Substitutions in a nanobody designed against a DUF4926 domain-containing protein

Target, the DUF4926 domain-containing protein from Eubacteriales: MLKLFDTVTLKNDDPETGVKAGTEGTIVDVLGNGKAFTVEFFDEDGNTIEASLYTEYTPAQLQKVETALTLT

Starting nanobody, numbered sequentially along the chain: QVQLQESGGGSVQAGGSLTLSCAASGYTISTNNVGWFRQAPGKENEGVAAIFRAGDYITYADSVKGRFTISRDNAKDTVYLRMNSLKPEDTAIYYCASQEIRRGASASWNYWGQGTQVTVSS

All structures and binding effects described here, however plausible, are computed predictions and have not been measured.

Round 1. S106V replaces a CDR3 serine that hydrogen-bonds to target E24. Predicted affinity is essentially unchanged, and the starting design remains the current lead. Valine only grazes E24, suggesting that the hydrogen bond contributes little.

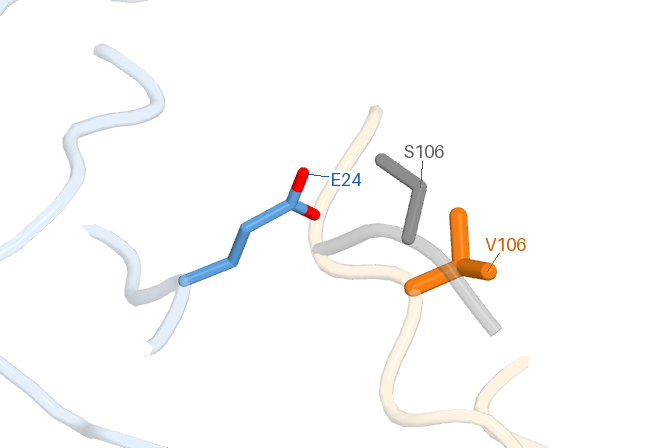
S106V beside target E24, with the old side chain gray, the new one orange and target residues blue. Here and below, any dashes link polar atoms that lie close in one sampled model; the text goes by what most predictions agree on, which may be fewer bonds.

Round 2. S106P removes the same hydroxyl from beside target E24. The substitution is predicted to be harmless, but is not retained. Proline hardly reaches E24, and the backbone hydrogen bond between binder G104 and target E44 disappears. Both bonds appear dispensable.

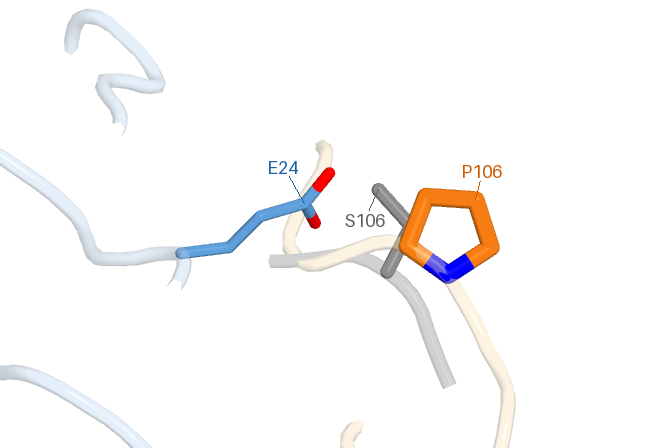
S106P with target E24.

Round 3. R103A shortens a CDR3 arginine that lies against target D45 and forms a salt bridge with it. The modelled interaction holds steady, and the lead stands. Alanine still contacts D45, and the charge pair probably adds little because water competes for such partners on a loop.

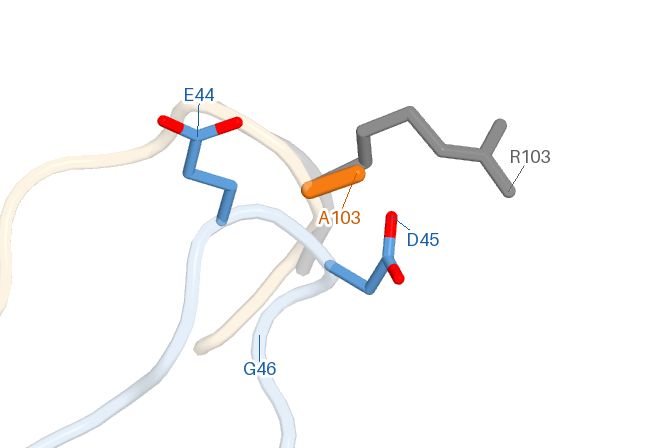
R103A with target E44, D45 and G46.

Round 4. F52D/R102Y/W109F alters CDR2 and CDR3. Binder F52 rests on target F5, T26 and V28, R102 skims target D45 and G46, and W109 contacts target F5 and T26 while hydrogen-bonding to the F5 backbone. Predicted affinity falls sharply, and the variant is discarded. No reliable bound arrangement emerges. Placing a carboxylate on a largely nonpolar patch and losing the indole hydrogen bond could both be costly, but the effects cannot be separated.

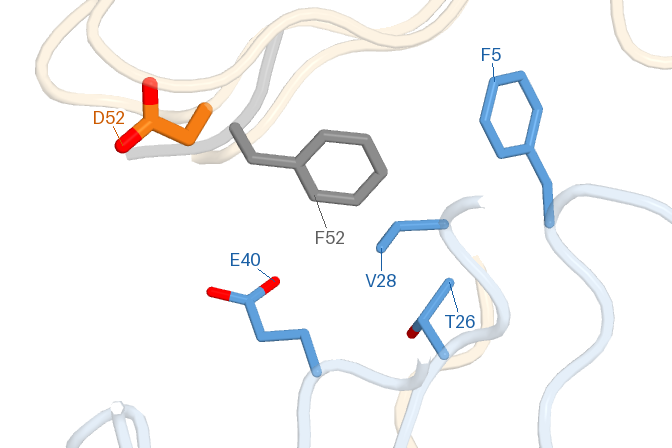
F52D, with the variant overlaid on the earlier pose, near target F5, T26, V28 and E40.

Round 5. F52Y/R53S/S108A changes the same phenylalanine, a CDR2 arginine bonded to the backbone of target G46, and a CDR3 serine at the fringe of target T7, E24 and T67. The set is predicted to impair binding and is dropped. Y52 contacts target V28 and E40 but leaves F5 and T26, S53 finds no stable partner, and A108 remains peripheral. Losses at binder position 52, 53 or both may be responsible.

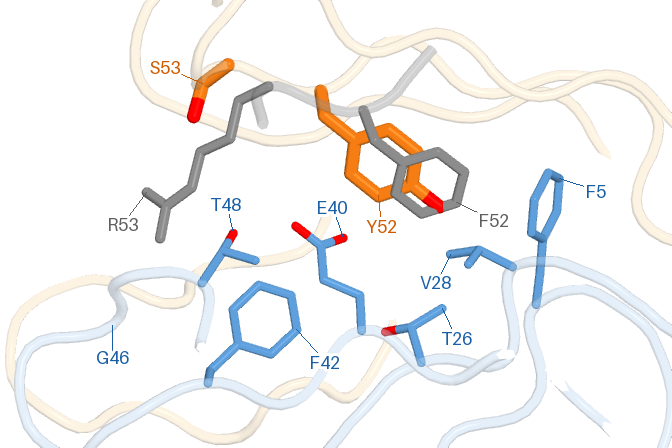
F52Y and R53S among target F5, T26, V28, E40, F42, G46 and T48.

Round 6. T59Y enlarges a CDR2 threonine that touches target L4, F5 and V28 and hydrogen-bonds to the V28 backbone. Predicted affinity rises, and this variant becomes the current lead. Tyrosine covers F5 and V28 and bonds to target E40. Binder F52 exchanges F5 for target E40 and F42, while binder Y57 leaves V28 and bonds to target E50. The gain may owe as much to this rearrangement as to the ring itself.

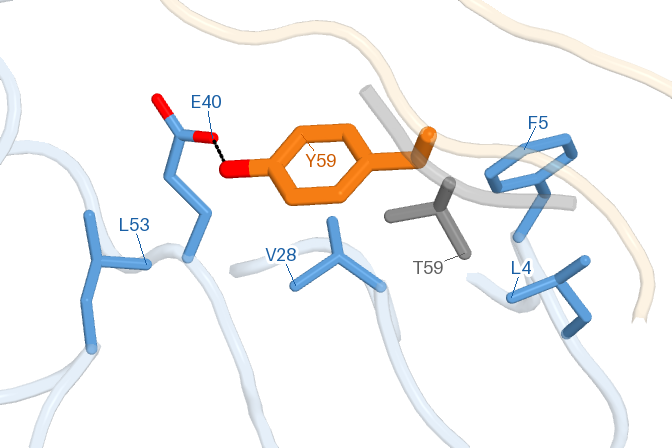
T59Y with target L4, F5, V28, E40 and L53.

Round 7. F52L replaces the CDR2 ring now lying across target T26, V28, E40 and F42. The modelled interaction gets stronger, and the substitution is carried forward. Leucine keeps contact with V28 and E40. Binder N33, in CDR1, now hydrogen-bonds to E40, and binder Y57 to target Y54, while binder Y59 releases F5 and E40. A smaller hydrophobic side chain probably lets its neighbours settle more favorably.

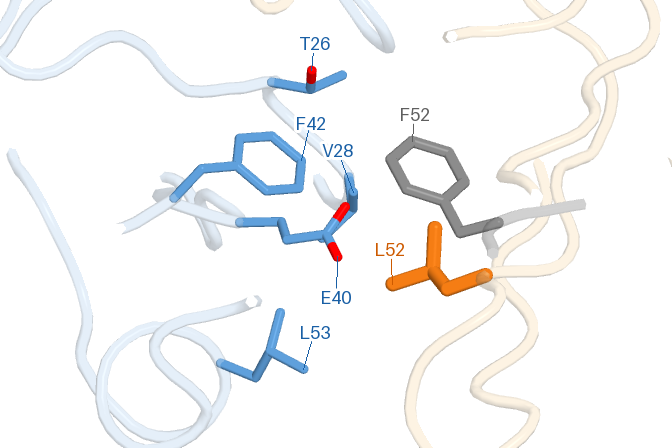
F52L with target T26, V28, E40, F42 and L53.

Round 8. L52N puts an amide of similar size where leucine meets target V28 and E40. It is predicted to be very harmful, so leucine stays. Asparagine touches target F5 and bonds to E40, and the nanobody shifts on the target. Binder N33 loses E40, framework F37 loses F5, and binder Y57 loses target L53. The new hydrogen bond apparently cannot replace nonpolar contact with V28.

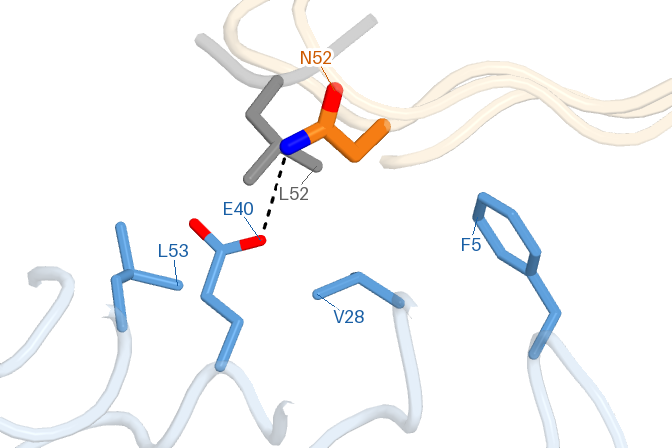
L52N with target F5, V28, E40 and L53.

Round 9. Q99M/I101L/A107Y remodels CDR3. Binder Q99 hydrogen-bonds to target T26, and I101 touches target F42 and G46. Binder A107 lies against target E24, G25 and F42, its backbone bonded to target T7 and E24. The combination is predicted to improve binding and becomes the current lead. M99 contacts T26 and F42, and L101 stays on F42. Y107 keeps the backbone bond to E24, lies against E24, F42 and G46, and bonds to the backbone of target E44 and G46. Fuller burial of F42 and anchoring of the adjacent loop are plausible causes, though no single substitution can be credited.

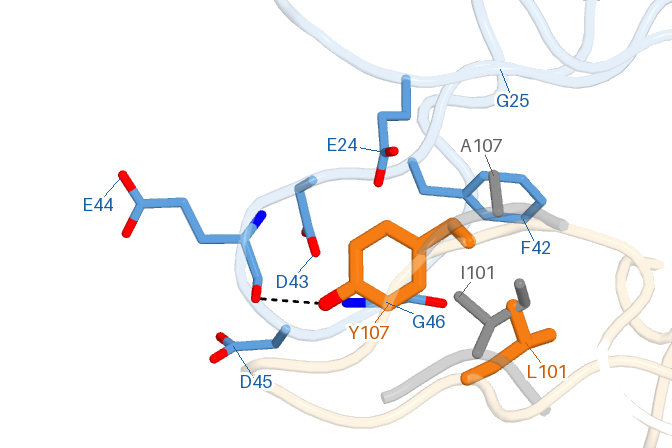
A107Y and I101L with target E24, G25, F42, D43, E44, D45 and G46.

Round 10. Y107P removes the CDR3 tyrosine that spans target E24, F42 and the E44 to G46 loop. The modelled interaction gets weaker, and tyrosine is kept. Proline still touches E24 and F42, and its backbone bonds to target T7. However, it has neither an amide hydrogen to offer E24 nor a hydroxyl to reach the loop, which probably explains the loss.

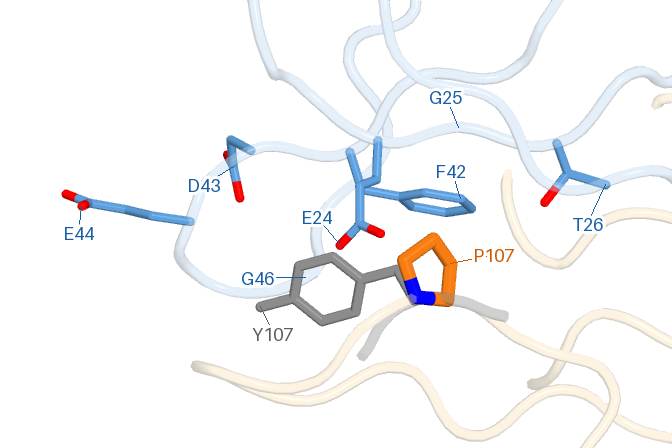
Y107P with target E24, G25, T26, F42, D43, E44 and G46.

Round 11. Y59T restores the original CDR2 residue where tyrosine now rests on target V28 and D29. Predicted affinity falls, leaving the lead unchanged. Threonine recovers target F5 and the V28 backbone bond, but binder L52 loses target L53 and binder Y57 loses target Y54. Tyrosine at 59 thus seems to help by positioning CDR2 against the target helix.

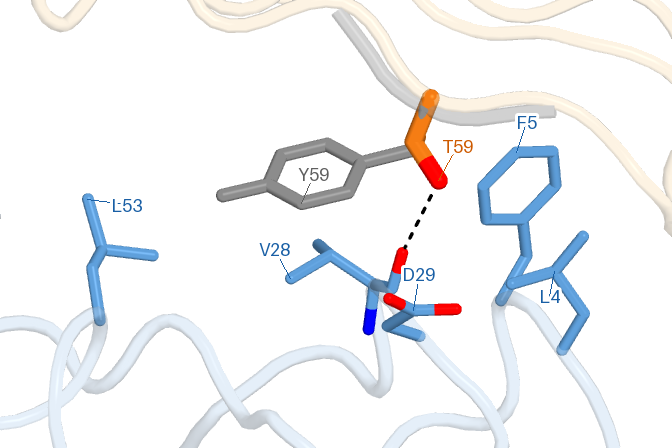
Y59T with target L4, F5, V28, D29 and L53.

Round 12. L52Y/M99S/R103K replaces the CDR2 leucine on target V28, E40 and L53, the CDR3 methionine on target T26 and F42, and the CDR3 arginine paired with target E44 and D45. The set is predicted to impair binding severely and is rejected. Y52 moves to T26, E40 and F42, S99 makes no lasting contact, and K103 scarcely reaches the acidic pair. Because R103A was neutral earlier, lost hydrophobic packing at binder positions 52 and 99 is the likelier cause.

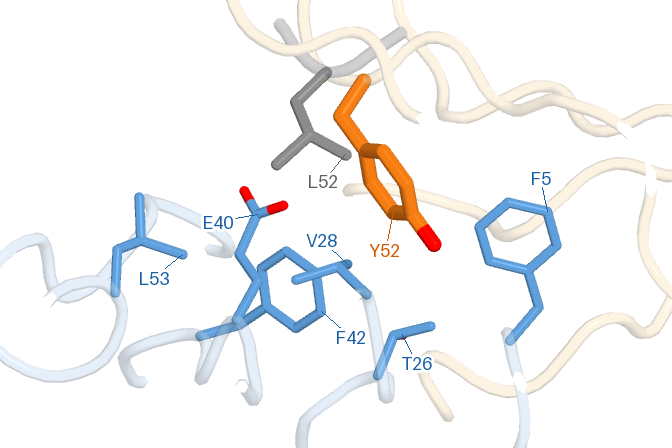
L52Y with target F5, T26, V28, E40, F42 and L53.

Round 13. S108V changes a CDR3 serine that now touches target T7. Predicted affinity stays level, and the lead is kept. Valine makes the same contact, and binder R53 gains a hydrogen bond to target N47. Position 108 may be too peripheral for extra nonpolar bulk to matter.

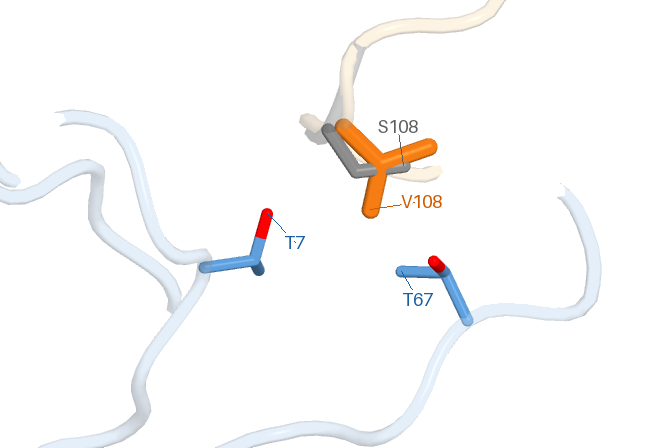
S108V with target T7 and T67.

Round 14. A50D/Y59W/G104I alters the CDR2 alanine on target F5, the CDR2 tyrosine on target V28 and D29, and a CDR3 glycine brushing target E44. The modelled interaction gets much weaker, and the variant is set aside. It has no dependable pose from which to read contacts. A charge against F5 is one suspect, but tryptophan could crowd the interface and isoleucine could strain the loop.

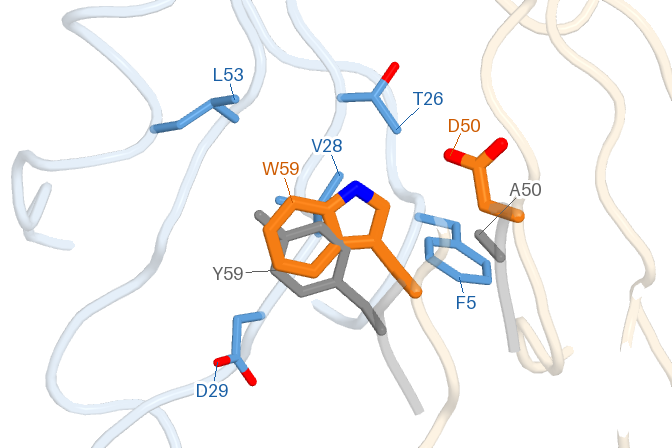
Y59W and A50D with target F5, T26, V28, D29 and L53.

Round 15. L101A trims the CDR3 leucine on target F42. This is predicted to be harmful, and leucine is retained. Alanine still touches F42 and also meets target G46, but binder Y107 loses its bond to the backbone of target E44, and binder S108 leaves target T7. The larger side chain probably both covers F42 better and supports the surrounding loop.

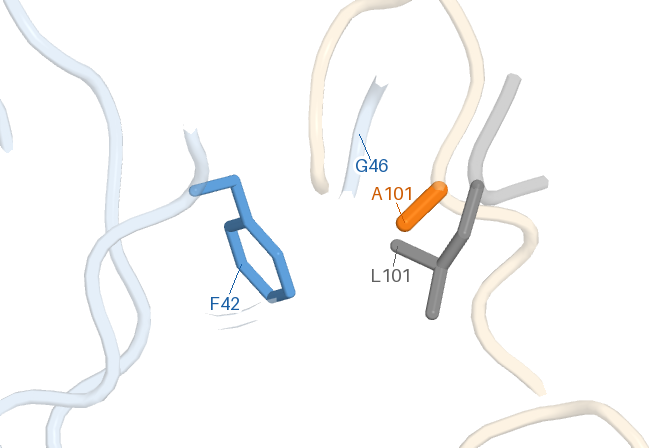
L101A with target F42 and G46.

Round 16. A50G deletes the CDR2 methyl group that rests on target F5. Predicted affinity falls, so alanine stays. Glycine makes only marginal contact with F5, and binder A54 loses target T48. The methyl probably fills a small space against the ring, and glycine may also loosen CDR2.

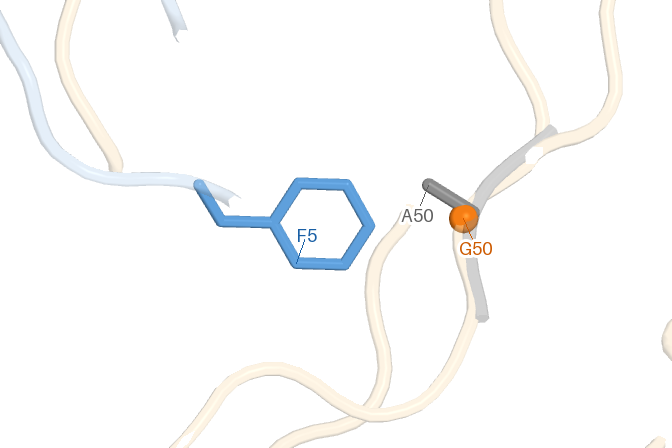
A50G with target F5.

The best design is the lead from round 9, carrying F52L/T59Y/Q99M/I101L/A107Y. Its interface is confidently modelled, and its predicted binding is far stronger than that of the starting nanobody.

Final sequence: QVQLQESGGGSVQAGGSLTLSCAASGYTISTNNVGWFRQAPGKENEGVAAILRAGDYIYYADSVKGRFTISRDNAKDTVYLRMNSLKPEDTAIYYCASMELRRGASYSWNYWGQGTQVTVSS

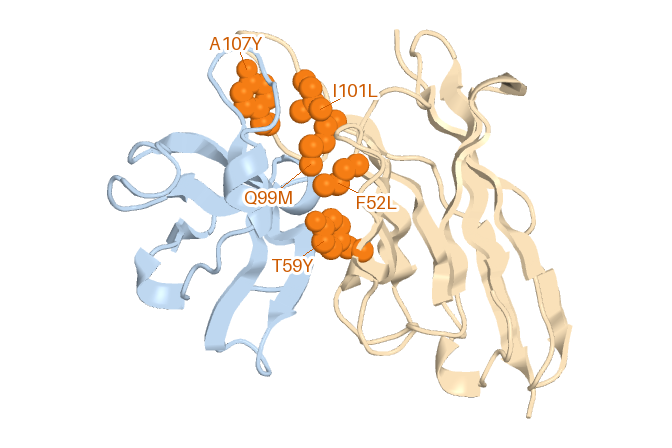
The final complex, with the target pale blue, the binder pale orange and side chains that differ from the start as orange spheres.

Overall, the predictions favor nonpolar cover over the target's strand residues F5, T26, V28 and F42, with hydrogen bonds around them. Target F5 is enclosed by binder F37, A50 and W109, the last also bonding to its backbone. Target V28 is best served by leucine at binder position 52 and tyrosine at 59, a pairing that lets binder Y57 engage the helix at target E50, L53 and Y54 while binder N33 bonds to target E40. Target F42 suits the hydrophobic binder group of M99, L101 and Y107, and binder Y107 and R53 both bond to the backbone of the loop that follows it.

The predictions disfavor asparagine at binder position 52, threonine at 59, proline at 107, and trimming either A50 or L101. Aspartate at 50 or 52, tyrosine at 52 and serine at 53 or 99 also warrant caution, although each was tested only in combination. The substitutions made singly at binder positions 103, 106 and 108 have little predicted effect, so side-chain contacts at the interface's polar edge appear to matter less than a close fit over its hydrophobic center.